Designing a minibinder against a Zitchvirus helix-turn-helix protein

A tryptophan on a loop is the most distinctive residue of this binding site, which also includes an arginine and several helical residues. The target is a helix-turn-helix DNA binding domain protein from an unclassified Zitchvirus, and the binder is a 90-residue minibinder. All structures and effects on binding come from a prediction model, so they are plausible estimates rather than measurements.

Target sequence, possibly one domain of the protein: MTDKPRLLRQGQAAEYIGVGISTIQRMIASGALPTVQLTPKGWPMIDRHDLDAYIEQRKQAKEIAG

Starting binder: SLYDKVEKIAKILAKPVVSEKDLTELMNLLEDIAGEEEPKEAAKLLKKAAKENGVSEKISNIVAAMLEEPKNSVAYMNKLKAELAKKAAQ

Predicted complex (target, then binder):
Amino acid sequence: MTDKPRLLRQGQAAEYIGVGISTIQRMIASGALPTVQLTPKGWPMIDRHDLDAYIEQRKQAKEIAG
Amino acid sequence: SLYDKVEKIAKILAKPVVSEKDLTELMNLLEDIAGEEEPKEAAKLLKKAAKENGVSEKISNIVAAMLEEPKNSVAYMNKLKAELAKKAAQ
Repeated sequence: MTDKPRLLRQGQAAEYIGVGISTIQRMIASGALPTVQLTPKGWPMIDRHDLDAYIEQRKQAKEIAG
Repeated sequence: SLYDKVEKIAKILAKPVVSEKDLTELMNLLEDIAGEEEPKEAAKLLKKAAKENGVSEKISNIVAAMLEEPKNSVAYMNKLKAELAKKAAQ
């Protein structure tokens, strides 16, 4: 999807992977999903690559456990 | 406009039950404001609109803090959800 932005707002991140906003917020709060502030006072955003990496990591964790 | 966005936030916060869809709209509105407006001025207008819509000072202060301290916004959202759940249980 070449027309999607690299940096996502929390609502956009939720839509990107098909979850509720609370799921994104839990992932951020746990430390598993990093955020990016482009400026010191900027709103924290989510790098789409980190979101993809999180999903890939969860797939690998399942493979190890199972 | 800023006033329209803060009024929408205030009306969401005033609902007896705030759904996951409502929380998503709330976050989108906050992120729009943070990208385009001066945080302290936006926070002041938000508190005023919230008060005018009957939202408790505790809830409005949490949401205003998200605008003024964006790096802490997820922690403030967790506090907000807890306060909204208390309200819904009444």

At the start, binder helix 2 lays Glu20, Met27, Glu31 and Asp32 along a surface running from target Ser22 to target Arg9 and Trp43. Binder helix 5 brings Val74 and Met77 against target Gln25. Each design mutates the running best, initially the starting binder. Below, residues belong to the binder unless marked as the target's.

1. Val74→Trp with Met77→His is predicted to bind worse, so the starting binder stays. Both original side chains rest against target Gln25, and Val74 also meets target Ile28 and Ala29. The mutant cannot be placed on the target with confidence. Two rings may fit poorly against this helix, though neither mutation is tested alone.

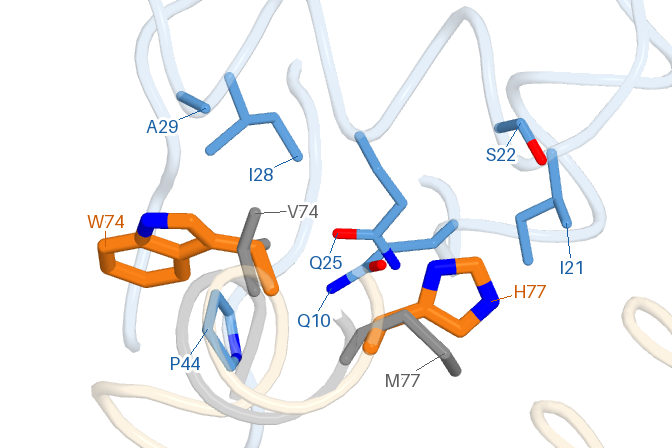
Val74→Trp and Met77→His near target Gln25, Ile28 and Ala29, with old side chains gray, new ones orange and target residues blue. Here and below, any dashes link polar atoms that lie close in one sampled model; a bond that most other predictions lack is treated as absent in the text.

2. Lys5→Ile is predicted to bind far better and becomes the running best. Neither side chain at this helix 1 position holds a steady contact with the target. Elsewhere, Thr24 gains a hydrogen bond to the backbone of target Ile21, Glu20 and Glu31 gain packing against target Ser22 and Gln10 respectively, and Lys81 loses its bond to target Gln25. The effect seems indirect, perhaps through better support for the binder's fold.

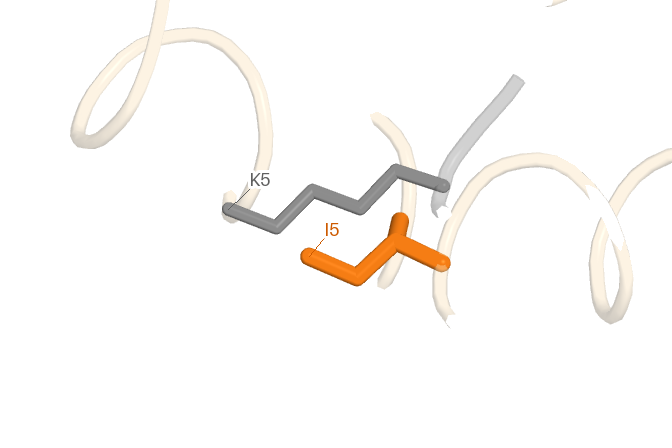
Lys5→Ile, with no target residue near enough to draw.

3. With Met66→Gln, the design is predicted to bind far worse. Either side chain reaches target Trp43 from helix 4, but a polar amide is probably a poorer partner for the indole ring than methionine's thioether. Farther away, Thr24 loses its hold on target Ile21.

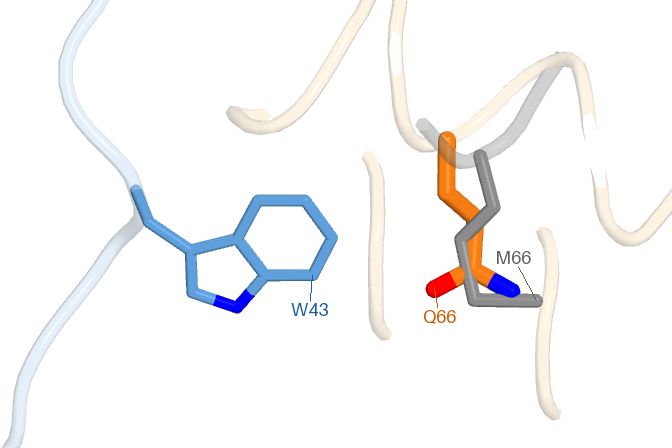
Met66→Gln beside target Trp43.

4. Glu69→Ala with Lys71→Ala is predicted to bind about as well as the running best and is not kept. Before and after, loop position 69 has no stable target contact, and position 71 only grazes target Gln37, Gly42 and Pro44. These two charges appear to add little, and Ala34 leaves target Trp43 at no evident cost.

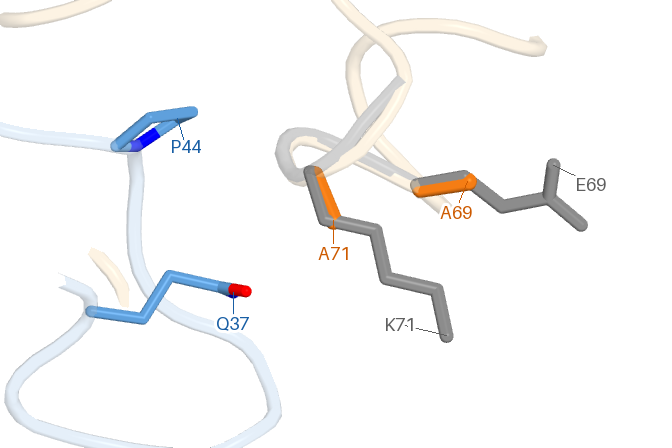
Glu69→Ala and Lys71→Ala with target Gln37 and Pro44.

5. Asn28→Leu and Leu30→Tyr, both in helix 2, give a design predicted to bind far worse. Asn28 makes a backbone hydrogen bond with target Arg9, and Leu30 lies against target Trp43. The mutant has no reliable docked arrangement. Tyrosine may crowd the tryptophan, but this pair alone cannot assign the blame.

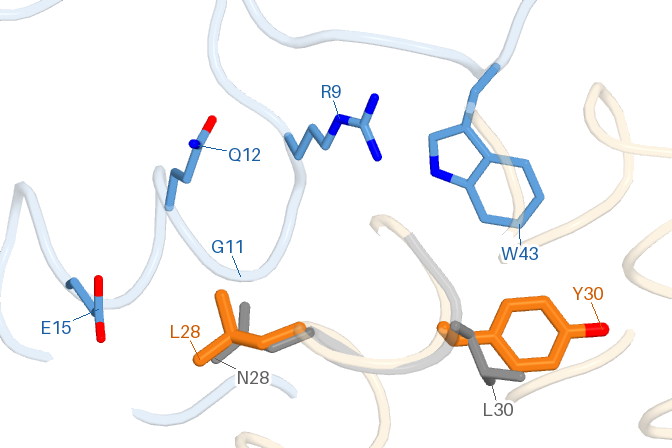
Asn28→Leu and Leu30→Tyr near target Arg9, Gln12 and Trp43.

6. Met27→Ile is predicted to bind far worse. Methionine spans target Gln10, Ile21 and Trp43, whereas isoleucine keeps the first two and trades the tryptophan for target Gln25. Glu20 also loses packing, and Thr24 its hydrogen bond. A shorter, branched side chain apparently cannot bridge the site, hydrophobic though it is.

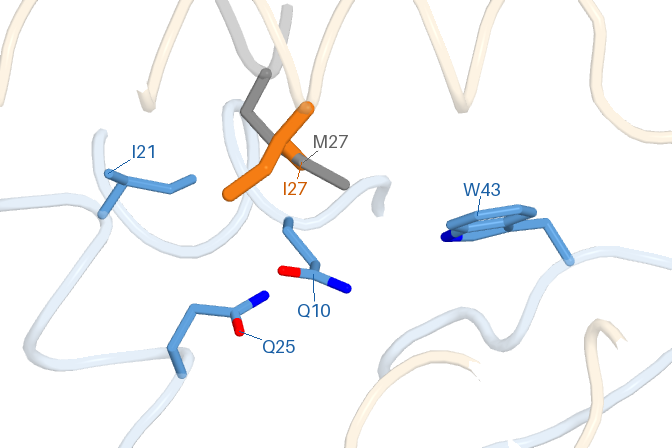
Met27→Ile among target Gln10, Ile21, Gln25 and Trp43.

7. Combining Glu31→Tyr with Asp32→Gly yields a design predicted to bind far worse. Both acids form salt bridges with target Arg9, and Glu31 also accepts hydrogen bonds from the backbone of target Gln10 and Gly11. No dependable complex emerges for the mutant. Losing both charges is a likely cause, and glycine may also loosen helix 2.

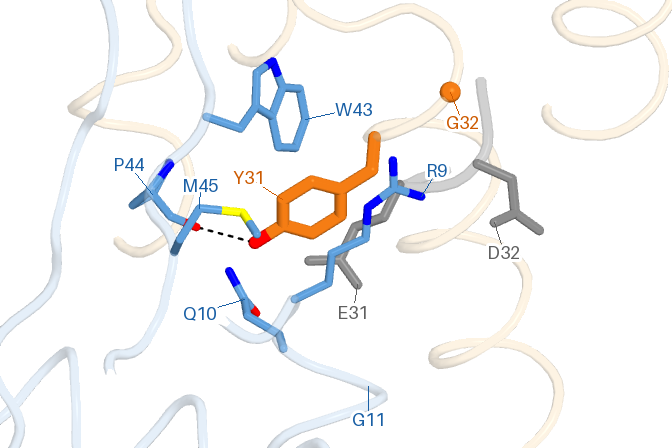
Glu31→Tyr and Asp32→Gly near target Arg9, Gln10, Gly11 and Trp43.

8. Glu31→Met with Lys81→Arg is predicted to bind worse. Methionine still touches target Arg9 and Trp43 but makes neither the salt bridge nor the backbone hydrogen bonds. In helix 5, Arg81 leans on target Ser22 and bonds to target Gln25, whereas lysine bonds to the serine. Packing seems an incomplete substitute for the carboxylate, although Arg81 may share responsibility.

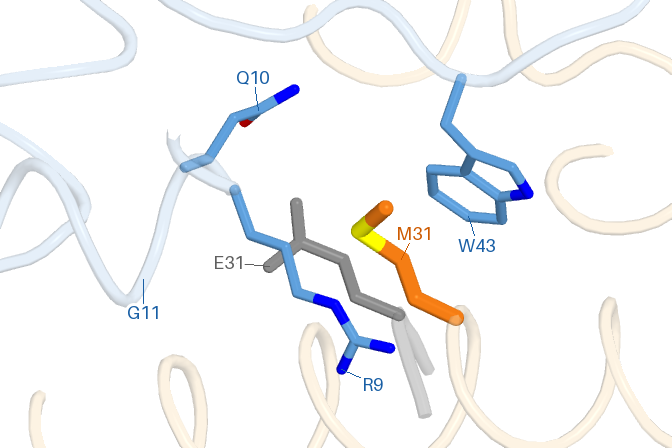
Glu31→Met beside target Arg9, Gln10, Gly11 and Trp43.

9. The design carrying Met66→Leu and Ser73→Arg is predicted to bind far worse. Both original residues contact target Trp43, and Ser73, in helix 5, also hydrogen bonds to target Gln10. The mutant's placement is uncertain. Arginine may be too large for the serine's space, or leucine may cover the ring less well.

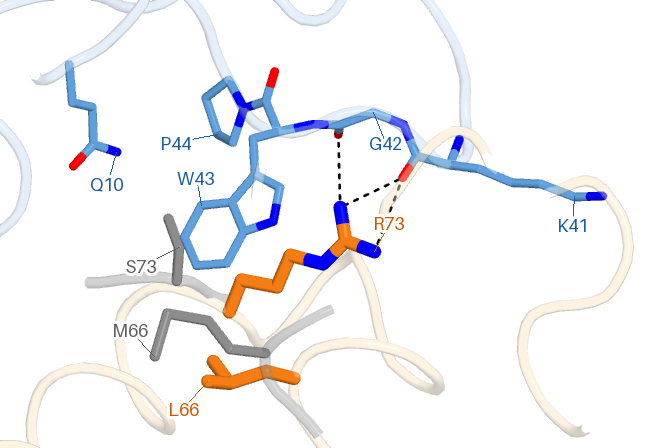
Met66→Leu and Ser73→Arg near target Gln10, Gly42 and Trp43.

10. Asn28→Leu with Lys71→Leu leaves predicted binding about the same, and the running best stands. Leu28 exchanges the bond with target Arg9 for packing against target Gly11, Gln12 and Glu15, while Leu71 settles against target Gln37. New contacts therefore need not improve a design. Since Leu28 is tolerated here, Tyr30 becomes the likelier culprit in design 5.

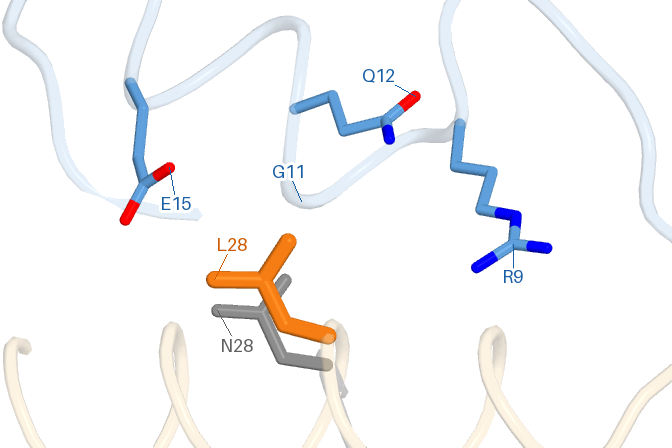
Asn28→Leu near target Arg9, Gly11, Gln12 and Glu15.

11. Met66→Val with Pro70→Gln is predicted to bind far worse. Both new residues still touch target Trp43, but loop position 70 loses target Gly42, Leu30 leaves the tryptophan, and Thr24 loses its hydrogen bond. A shorter side chain and a more flexible loop may together distort the pocket around the ring.

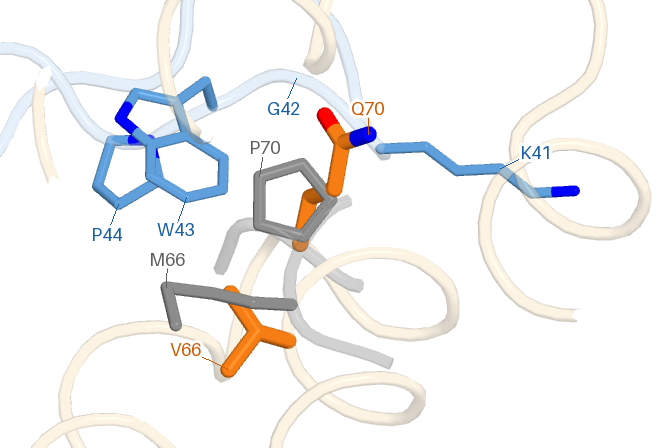
Met66→Val and Pro70→Gln beside target Lys41, Gly42, Trp43 and Pro44.

12. With Ala34→Pro and Asn72→Lys, the design is predicted to bind better, and both mutations join Ile5 in the running best. Neither new loop residue contacts the target steadily. Position 34 gives up target Trp43, while Leu67 in helix 4 now reaches it. The loops may reposition the pocket, but the contacts do not reveal which mutation helps.

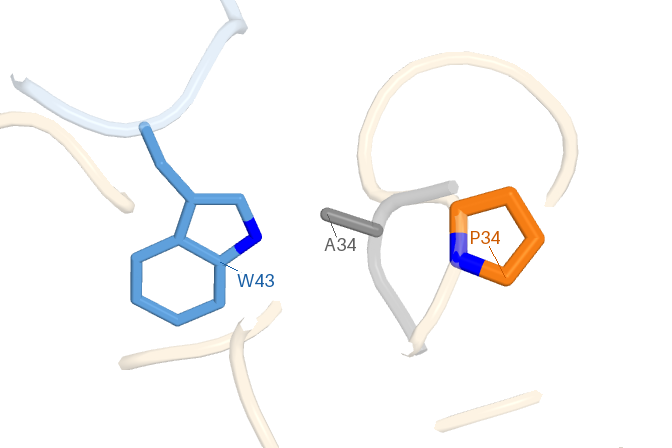
Ala34→Pro near target Trp43.

13. Glu20→Arg with Leu30→Phe is predicted to bind worse. Glu20 hydrogen bonds to the backbone of target Ile21 and Ser22 and to that serine's hydroxyl, while arginine makes no lasting contact. Phe30 stays against target Trp43 and adds a backbone hydrogen bond to it. Exposed amides at the start of a helix favor an acid, so losing Glu20 is a plausible cause, though Phe30 may contribute.

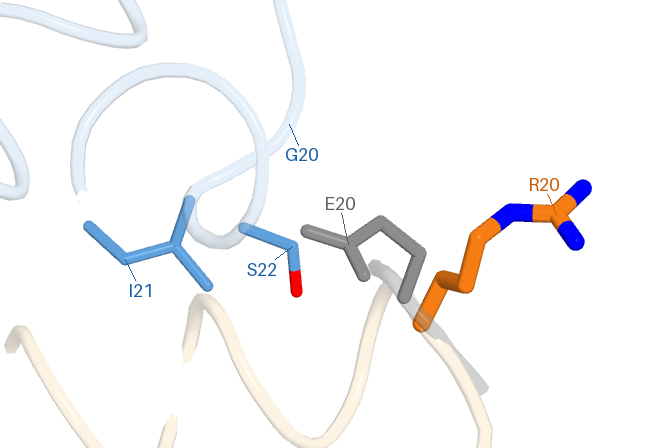
Glu20→Arg beside target Gly20, Ile21 and Ser22.

14. Glu31→Arg on its own is predicted to bind far worse. In the running best, Glu31 nestles against target Arg9, Gln10 and Trp43 and bonds to the backbone of target Gln10 and Gly11. The mutant finds no convincing position on the target. Presumably arginine cannot accept those hydrogen bonds and is repelled by target Arg9.

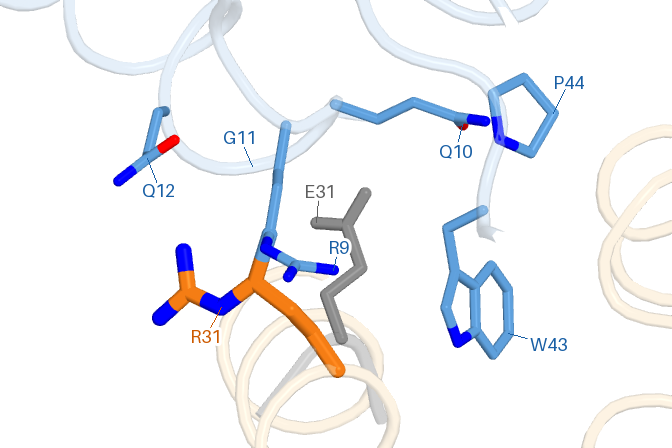
Glu31→Arg among target Arg9, Gln10, Gly11 and Trp43.

15. Met27→Val gives a design predicted to bind worse. Valine retains target Ile21 but reaches neither target Gln10 nor Trp43. Glu31 recovers a salt bridge with target Arg9 that the running best lacks, yet Thr24 loses its hydrogen bond and Leu67 its tryptophan contact. As with isoleucine, reach seems to be the problem.

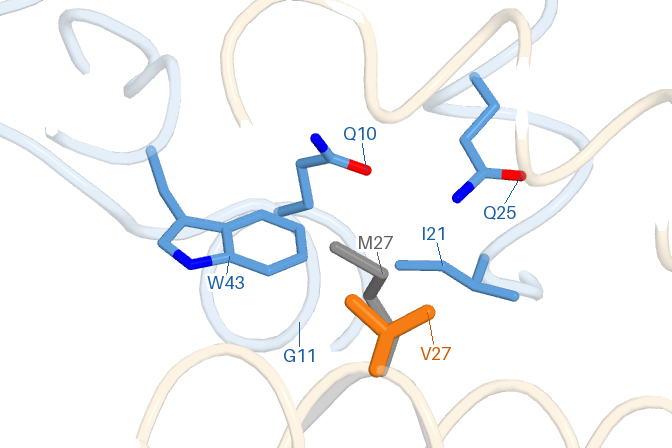
Met27→Val near target Gln10, Ile21 and Trp43.

16. Glu31→Ile with Lys81→Leu is predicted to bind far worse, and its bound geometry is unresolved. These hydrocarbon side chains cannot reproduce the hydrogen bonds of Glu31 to target Gln10 and Gly11, or of Lys81 to target Ser22. That loss probably matters, though the two effects cannot be separated.

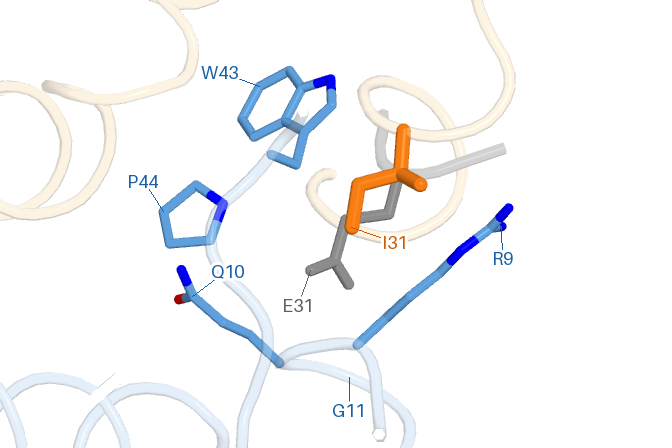
Glu31→Ile near target Arg9, Gln10, Gly11 and Trp43.

17. Leu30→Trp is predicted to bind worse. Both side chains lie against target Trp43, so the contacts do not explain the difference. All three designs with an aromatic residue here fare worse, which suggests limited room, although only this one isolates the position.

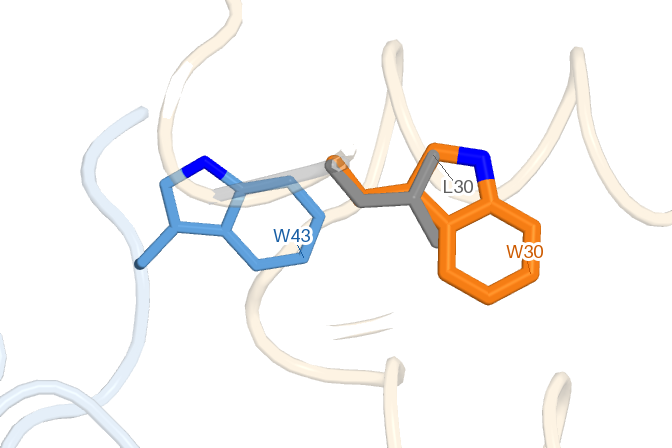
Leu30→Trp beside target Trp43.

The overall best is design 12, which carries Lys5→Ile, Ala34→Pro and Asn72→Lys. It is predicted to bind far better than the starting binder, with a confidently modelled interface.

Final binder: SLYDIVEKIAKILAKPVVSEKDLTELMNLLEDIPGEEEPKEAAKLLKKAAKENGVSEKISNIVAAMLEEPKKSVAYMNKLKAELAKKAAQ

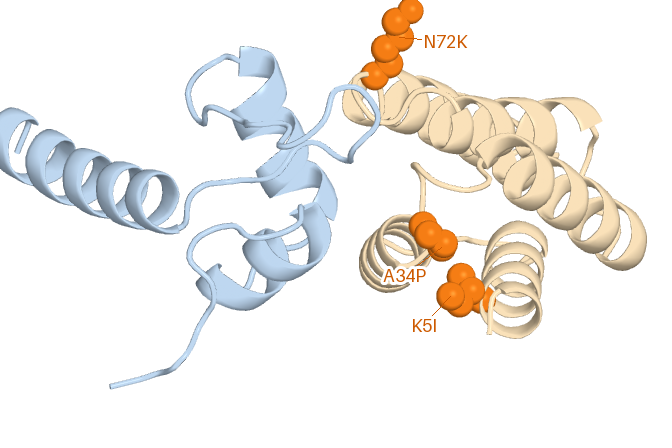
The final complex, with the target pale blue, the binder pale orange and side chains that differ from the start as orange spheres.

The predictions favor a binder that surrounds target Trp43 with mostly nonpolar, nonaromatic side chains: Met27, Leu30, Met66, Leu67 and Pro70, alongside a small Ser73. Single mutations support a long, unbranched side chain at 27, methionine over glutamine at 66, and leucine over tryptophan at 30. The predictions also favor acids where target helices begin, with Glu31 at target Gln10 and Gly11 and, less directly tested, Glu20 at target Ile21 and Ser22. Thr24, Asp32, Glu36 and Lys81 add polar contacts, while Val74 and Met77 cover target Gln25.

The changes to avoid, by these predictions, are removing the anchoring acids, shortening Met27, and crowding position 30 or, on the evidence of paired mutations only, the contact face of helix 5. The predicted gains come from keeping this core intact while changing residues that end up with no steady target contact of their own.